Interviewer: The target is a bacterial DUF559 domain-containing protein, with the sequence: MSTERPRALRKNPTEAERSLWKHLRLRQLEGEKLRRQQPLGRYVVDFVCLEKRLIVELDGGQHAEQVASDAERTAWLESQGFRVVRFWNHHVLNDIEAVKEAIRDALLRR

The starting antibody Fv, numbered sequentially along each chain, is: VH: EVKLEESGGGLVQPGGSMKLSCVASGFTSNSYTVNWVRQSPEKGLEWVAEILLAGDDEVTYYAESVKGRFTISSDKSKRSVYLQMNNLRAEDTGIYFCSLNEEVSQYWGQGTLVTVSS VL: QAVVTQESALTTSPGETVTLTCRSSTGAEINLPLANWVQEKPDHLFTGLIGGTSYRFPGVPARFSGSLIGDKAALTITGAQTDDEAIYFCALPIGKEKVFGGGTKLTVL

In silico complex, binder last:
Amino acid sequence: MSTERPRALRKNPTEAERSLWKHLRLRQLEGEKLRRQQPLGRYVVDFVCLEKRLIVELDGGQHAEQVASDAERTAWLESQGFRVVRFWNHHVLNDIEAVKEAIRDALLRR
Amino acid sequence: EVKLEESGGGLVQPGGSMKLSCVASGFTSNSYTVNWVRQSPEKGLEWVAEILLAGDDEVTYYAESVKGRFTISSDKSKRSVYLQMNNLRAEDTGIYFCSLNEEVSQYWGQGTLVTVSS
Amino acid sequence: QAVVTQESALTTSPGETVTLTCRSSTGAEINLPLANWVQEKPDHLFTGLIGGTSYRFPGVPARFSGSLIGDKAALTITGAQTDDEAIYFCALPIGKEKVFGGGTKLTVL
């Protein structure tokens, strides 16, 4: 490729993304620096801790045919050394503490 | 076509210092990783250090055996990655390779020999 | 100190299917989905084959594939060729380190 790949189309943050960011920013979770909307290769990931190689992705009611696209995305990110965890938007909005605990556990394992 | 070239190896006495270079050409991504890996008869392949370049962010990682003695760094304008090696020991002897992971592929250089001996 | 274990040597014949395996001694911190496979030919010619356990890098022949089999990462060569004779290394992330196995010498007779 002769030039930097374009980012995937940027979206306005969802309510779930904004809600979760309020709990991840400023090293609030285990002192780790989380970044949002981070370019990694041809993808832009919702949230990432680069130091721990942990990516957090939020999903909103995807169709079954989009599951194969997510698998390709995950395989590529894993080939670059990242673990990927995914949460439904409604899970973030309805039970933020469970989502935070799951992310905390993932950060501590690495 | 992506090409990697290591340089800077040679003979050095224990306690000495040496700087290795890895020059990469033929790619334009601003998001990539470079690893230093060394090979010796006694230990086989041993990961040494990594630098992760992600947009404006830069994160470095080190094997425990070299932490505090080695520093990995980059000069993006020269598409170069360096390994500064201080307080060298006999067990640091080996052939040092850089490997590049960018967007879709992984590339390896031809290696540069480092010999730490009195 | 974690150890990554690979078969020391395997022998196959042209046209045969052969599977190389890679496992971690620690299990508890295993990141099998993050396995990296690398081929070494003389003289110290390294070629990346597989990353993320199953992602085949561009330019790598389709006869090479990666997978999980039980508690191991696996590299399968379907229809081995004589120039596949090489040493194959697996690397796994364990804790904060990347750990290479001892390599598998594949002979193709």
């Amino acid at each position: 490729m002769s030039t930097e790949r374009p980012r995937a189309l940027r979206k306005n943050p969802t309510e779930a993304e904004r809600s979760l960011w309020k709990h991840l920013r400023l090293r609030q979770l285990e002192g780790e620096k989380l970044r949002r909307q981070q370019p990694l290769g041809r993808y832009v990931v919702d949230f990432v801790c680069l130091e721990k190689r942990l990516i957090v992705e939020l999903d909103g009611g995807q169709h079954a045919e989009q599951v194969a696209s997510d698998a390709e995305r995950t395989a590529w990110l894993e080939s670059q050394g990242f673990r990927v965890v995914r949460f439904w938007n409604h899970h973030v909005l309805n039970d933020i503490e469970a989502v935070k605990e799951a992310i905390r556990d993932a950060l501590l394992r690495r | 076509e992506v090409k990697l070239e290591e340089s800077g190896g040679g003979l050095v006495q224990p306690g000495g210092s040496m700087k290795l270079s890895c020059v990469a050409s033929g790619f334009t991504s601003n998001s990539y990783t470079v690893n230093w890996v060394r090979q010796s008869p006694e230990k086989g392949l041993e990961w040494v250090a990594e630098i992760l370049l992600a947009g404006d962010d830069e994160v470095t990682y080190y094997a425990e055996s070299v932490k505090g003695r080695f520093t990995i760094s980059s000069d993006k304008s020269k598409r170069s990655v360096y390994l500064q090696m201080n307080n060298l020991r006999a067990e640091d002897t080996g052939i040092y390779f850089c490997s590049l992971n960018e967007e879709v592929s992984q590339y390896w250089g031809q290696g540069t020999l480092v010999t730490v001996s009195s | 100190q974690a150890v990554v274990t690979q078969e020391s040597a395997l022998t196959t014949s042209p046209g045969e299917t052969v599977t190389l395996t890679c496992r971690s001694s620690t299990g508890a911190e295993i990141n099998l989905p993050l396995a990296n496979w690398v081929q070494e030919k003389p003289d110290h010619l390294f070629t990346g084959l597989i990353g993320g356990t199953s992602y085949r890098f561009p330019g790598v022949p389709a006869r090479f594939s990666g997978s999980l089999i039980g508690d191991k990462a696996a590299l399968t060569i379907t229809g081995a060729q004589t120039d596949d004779e090489a040493i194959y290394f697996c690397a796994l992330p364990i804790g904060k380190e990347k750990v290479f196995g001892g390599g598998t010498k594949l002979t193709v007779l």

Designer: Every structure and binding effect here is predicted by computation, not measured in a laboratory.

Interviewer: What does VH T28G do?

Designer: Predicted binding is about the same, so the starting design remains the incumbent. The threonine only grazes target M1, and glycine makes no lasting contact. There seems to be little here to lose.

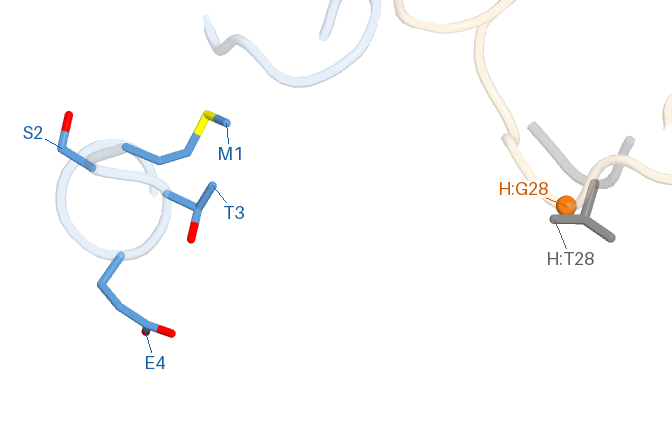
VH T28G beside target M1, S2, T3 and E4, with the old side chain gray, the new one orange and target residues blue. Here and below, any dashes link polar atoms that lie close in one sampled model; the text counts only contacts that most of the models share.

Interviewer: And VL G51N, in the framework?

Designer: That is a better predicted binder and becomes the incumbent. Glycine hardly reaches target S79, whereas asparagine rests against it and hydrogen-bonds to its backbone. A small polar side chain probably suits this helical site because it both spans the gap and supplies a hydrogen-bonding partner. VH E103 also gains contact with target W76.

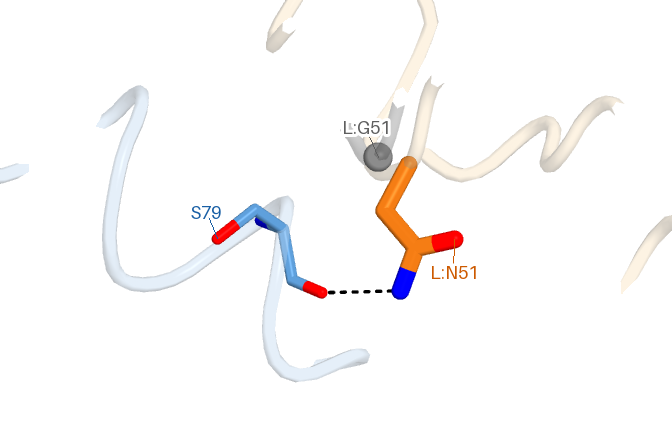
VL G51N with target S79.

Interviewer: How does VH T33I fare?

Designer: It is disfavored by the calculation and dropped. Threonine brushes target R53, while isoleucine leans on target Q80. VH S31 and VH A54 gain contacts, but VH D57, VH Y61 and VH E103 lose their packing against target L50, E51 and W76, respectively. The larger side chain may disturb the fit more than its new contact repays.

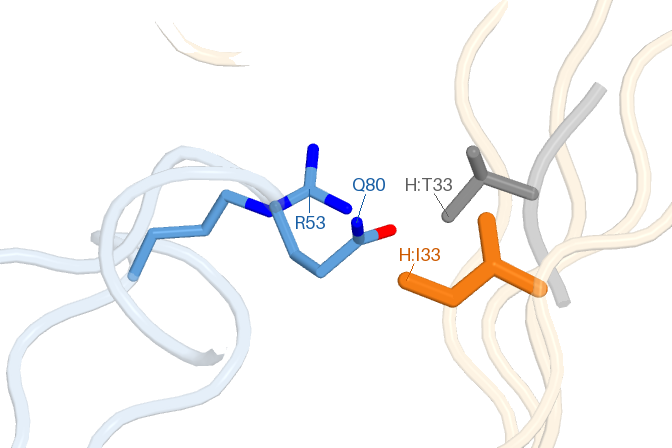
VH T33I with target R53 and Q80.

Interviewer: What about VH E50Q?

Designer: It is predicted to bind far more weakly, and we keep the glutamate. In CDR-H2, that residue forms a salt bridge with target R53; with glutamine, the calculation finds no reliable placement for the antibody. Glutamine has nearly the same shape but is neutral, which suggests that the charge is what matters.

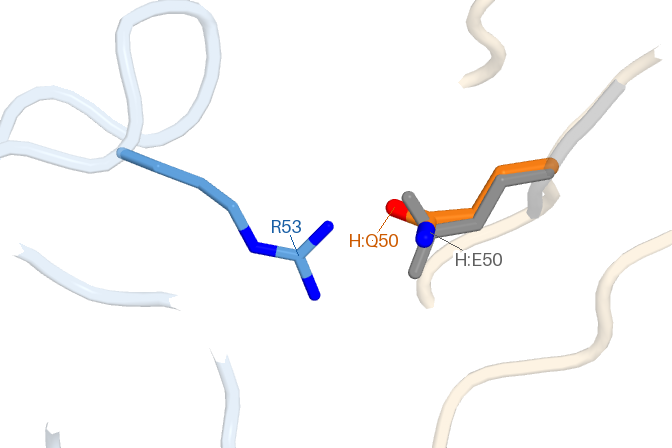
VH E50Q, laid onto the earlier design's pose, with target R53.

Interviewer: Next is VH A54Y+G55S.

Designer: The pair comes out behind in the prediction and is discarded. The alanine's backbone hydrogen bond to target Q38 gives way to tyrosine packing against target L40, while position 55 only skims target Q38 either way. VH D57 and VH V59 lose packing with target L50 and E51, respectively. The ring may be too bulky for this loop, but its effect cannot be separated from the serine's.

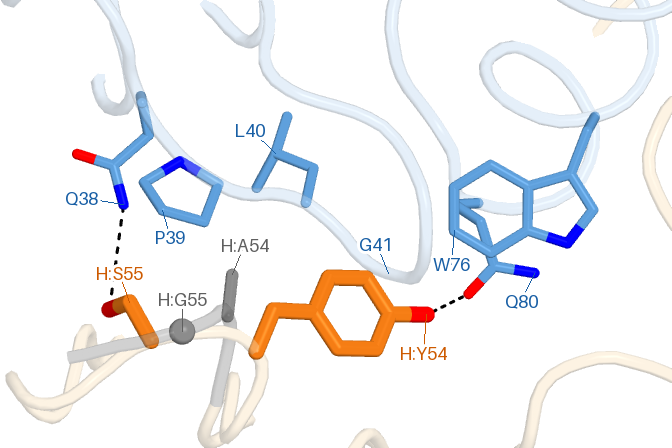
VH A54Y+G55S, with the old binder laid onto the new pose, near target Q38, P39, L40, G41, W76 and Q80.

Interviewer: What happens with VH A54V + VL K96L?

Designer: This pair is favored by the calculation, and both replacements join the incumbent. Valine gives up the backbone hydrogen bond but nestles against target Q38, L40 and L50, a largely nonpolar patch suited to a compact hydrophobic residue. In CDR-L3, lysine only grazes target R110, while leucine lies against target K52 and R110, plausibly meeting their hydrocarbon stems without repelling their charges. VH D57 loses packing with target R35 but keeps its salt bridge. Either replacement, or both, could explain the gain.

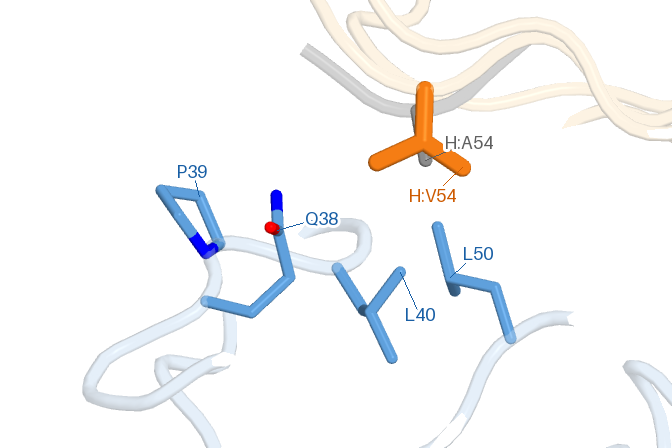
VH A54V with target Q38, P39, L40 and L50.

Interviewer: And VL N31G+Y55S?

Designer: The result is a poorer predicted binder, so the incumbent stands. The asparagine has only glancing contact with target R83 and R110, but the tyrosine rests on target W76 and S79. Neither new residue holds a contact. The antibody shifts, and VL I30, VL L34 and VL N51 lose packing too. Removing the ring is a plausible cause, though this round does not isolate it.

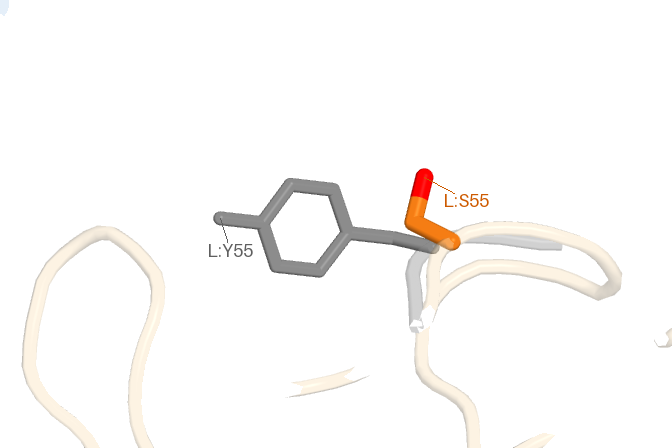
VL Y55S, with the old binder laid onto the new pose and no target residue close enough to draw.

Interviewer: How about VH D57W + VL N51L?

Designer: That is predicted to be very harmful, and neither is kept. The aspartate makes a salt bridge with target R35 and touches target L50, and the asparagine hydrogen-bonds to the backbone of target S79. The variant has no dependable binding arrangement to inspect. Two polar partners become larger hydrophobic groups at once, so either change might be responsible.

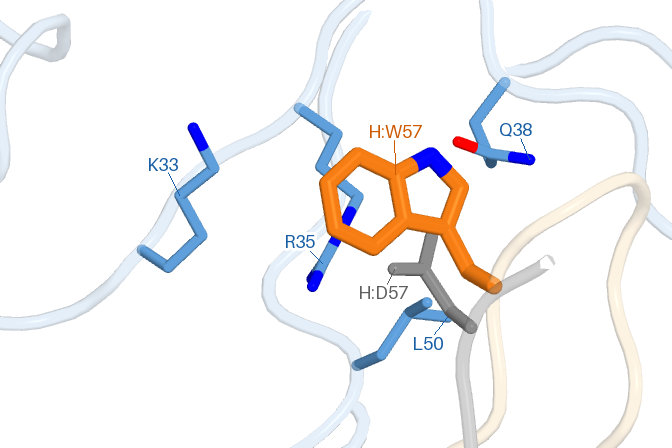
VH D57W with target K33, R35, Q38 and L50.

Interviewer: What does VH S31F give?

Designer: It is predicted to bind more tightly and becomes the incumbent. Serine in CDR-H1 hydrogen-bonds to the backbone of target G41. Phenylalanine instead settles among target L40, G41, W76, Q80 and F82. Covering that leucine and those aromatic residues apparently outweighs the lost bond and some packing lost by VH D57, VL I30 and VL Y55.

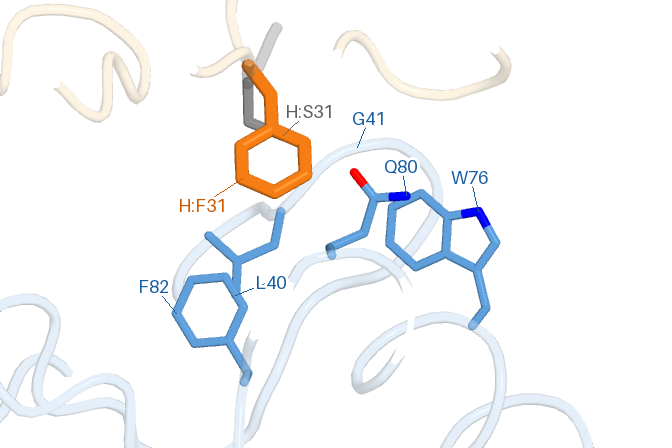
VH S31F with target L40, G41, W76, Q80 and F82.

Interviewer: And VH V104F, in CDR-H3?

Designer: The prediction hardly moves, and valine stays. Neither side chain keeps hold of the target. Nearby, VH E103 trades a backbone hydrogen bond with target Q80 for a bond to the backbone of target R42, perhaps an even exchange.

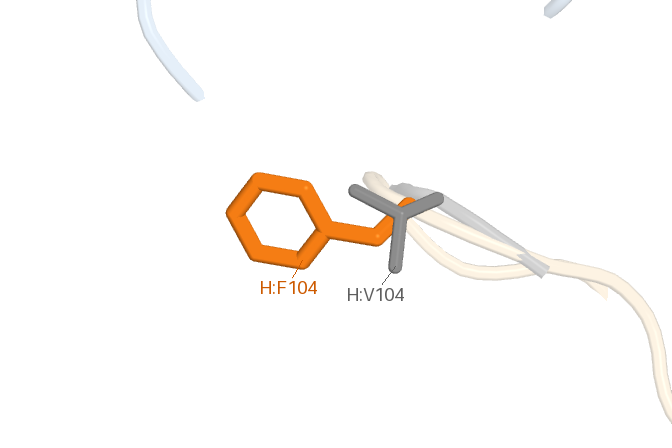
VH V104F, with no target residue close enough to draw.

Interviewer: What about VH F31P+D57N?

Designer: It comes out level in the prediction, leaving the incumbent in place. Proline still meets target L40, W76 and Q80, though not G41 or F82. Asparagine turns the salt bridge with target R35 into a hydrogen bond and touches target L50. VH L52 loses its contact with that leucine, while VH N30 gains hydrogen bonds to the target backbone at P39 and G41. Gains may offset losses, so this combination gets by without the aromatic ring or the charge.

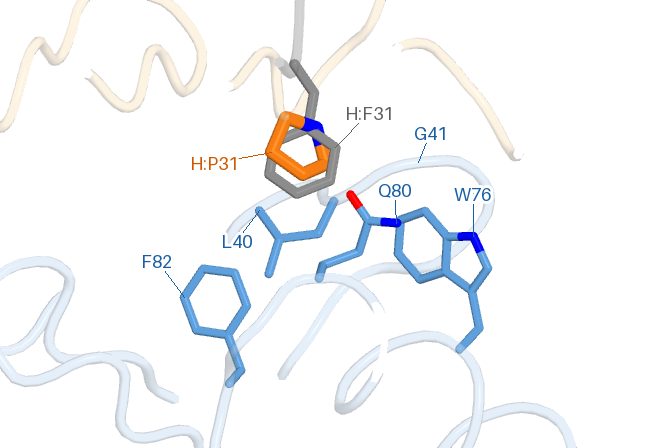
VH F31P with target L40, G41, W76, Q80 and F82.

Interviewer: How does VL N31D do?

Designer: It is predicted to be harmless but no real help, and is not adopted. Asparagine has no persistent contact here, while aspartate forms a salt bridge with target R109. That pair may be exposed to water, which would weaken its contribution, but the contacts alone do not explain the tie.

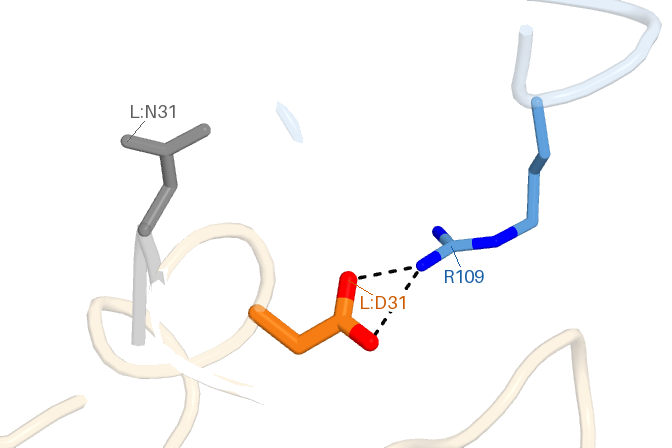
VL N31D, with the old binder laid onto the new pose, beside target R109.

Interviewer: And VH L52P?

Designer: It is a much poorer predicted binder, so leucine stays. Leucine sits against target L50, and with proline the calculation cannot place the antibody with confidence. That contact also disappears in the VH F31P+D57N round without an overall penalty, so I suspect that proline's constrained backbone distorts CDR-H2 as well.

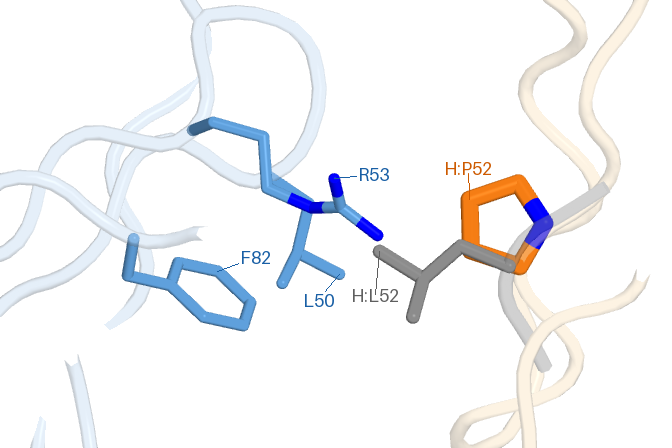
VH L52P, laid onto the earlier design's pose, with target L50, R53 and F82.

Interviewer: What comes of VH V104F + VL S54T?

Designer: The calculation has no clear preference, and the incumbent is retained. Neither original residue has a stable contact. This time phenylalanine reaches target R42 and W76, and threonine just brushes target A75. Since the ring makes no lasting contact when introduced alone, its hold may be too loose to matter.

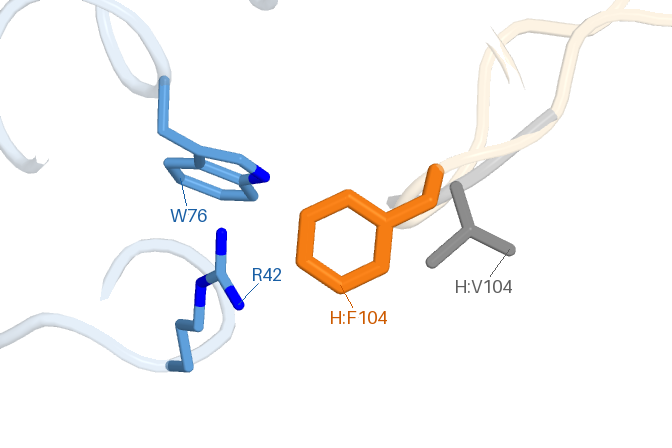
VH V104F with target R42 and W76.

Interviewer: And VH E103D + VL G52Y?

Designer: Together they are predicted to bind more weakly and are set aside. The shorter aspartate keeps the backbone hydrogen bond to target Q80 and bonds to target W76, but loses glutamate's packing against target G41 and W76. Tyrosine presses on target A75 and S79, where glycine only skims E78 and S79. VL N51 and VL Y55 both lose their packing against that serine, so the ring may crowd them out, though the aspartate could be equally responsible.

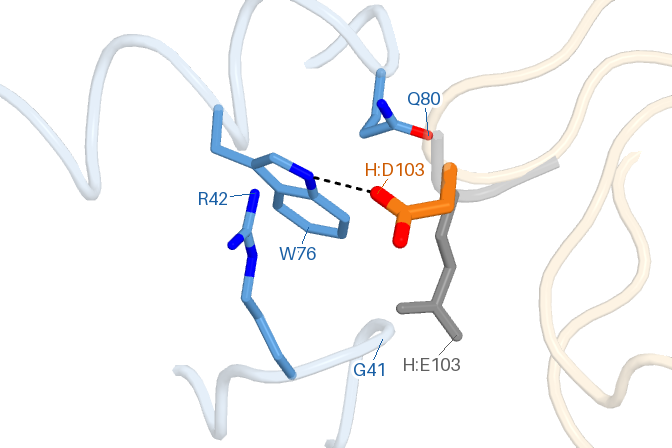
VH E103D with target G41, R42, W76 and Q80.

Interviewer: What about VH T33I + VL N31D?

Designer: Predicted binding is essentially unchanged, and neither is carried forward. Isoleucine again swaps a light touch on target R53 for packing against target Q80, while VH E103 loses its backbone hydrogen bond there. VL position 31 has no steady contact before or after, so the earlier salt bridge looks unreliable. Isoleucine's earlier penalty does not recur, but both the incumbent and the accompanying replacement differ, leaving the reason open.

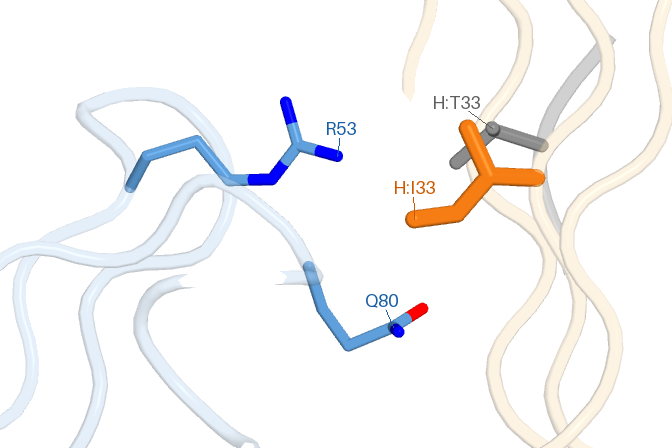
VH T33I with target R53 and Q80.

Interviewer: Which design is best overall?

Designer: The one carrying VH S31F+A54V and VL G51N+K96L. It is a far better predicted binder than the start, with a confidently modelled interface: VH: EVKLEESGGGLVQPGGSMKLSCVASGFTSNFYTVNWVRQSPEKGLEWVAEILLVGDDEVTYYAESVKGRFTISSDKSKRSVYLQMNNLRAEDTGIYFCSLNEEVSQYWGQGTLVTVSS VL: QAVVTQESALTTSPGETVTLTCRSSTGAEINLPLANWVQEKPDHLFTGLINGTSYRFPGVPARFSGSLIGDKAALTITGAQTDDEAIYFCALPIGLEKVFGGGTKLTVL

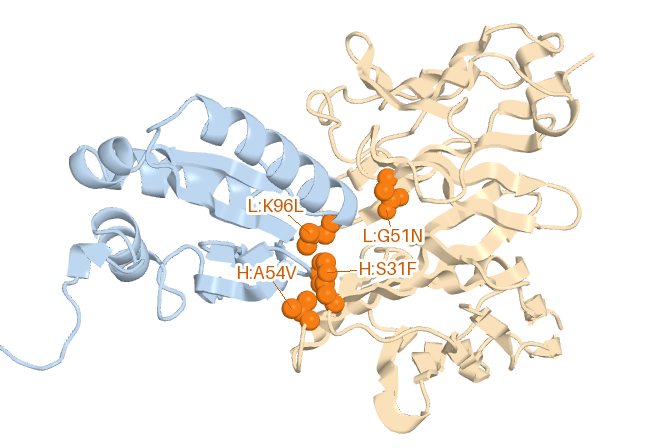
The final complex, with the target pale blue, the binder pale orange and side chains that differ from the start as orange spheres.

Interviewer: So what does this target want from a binder?

Designer: The predictions favor a negative charge at VH 50 facing target R53, and a hydrophobic ring at VH 31 against the patch around target L40, W76 and F82. Around target L50 they favor aliphatic residues, namely VH L52, V54 and V59, with VH Y61 bonding to the target backbone. Target R35 appears to suit a polar partner at VH 57, either aspartate or, in one combination, asparagine.

Along the target helix bearing W76, S79 and Q80, the favored design uses asparagine at VL 51 for a backbone hydrogen bond, with packing from VL L34, VL Y55 and VH E103. Leucine at VL 96 meets target K52, though its benefit is seen only alongside VH V54.

The calculations argue most strongly against neutralizing VH E50, putting proline at VH 52, or making VH 57 and VL 51 bulky and hydrophobic together. Paired replacements also suggest caution with tyrosine at VH 54 or VL 52, and with shrinking VL Y55 or VH E103. Extra contacts at VH 104 or VL 31 bring no clear predicted gain.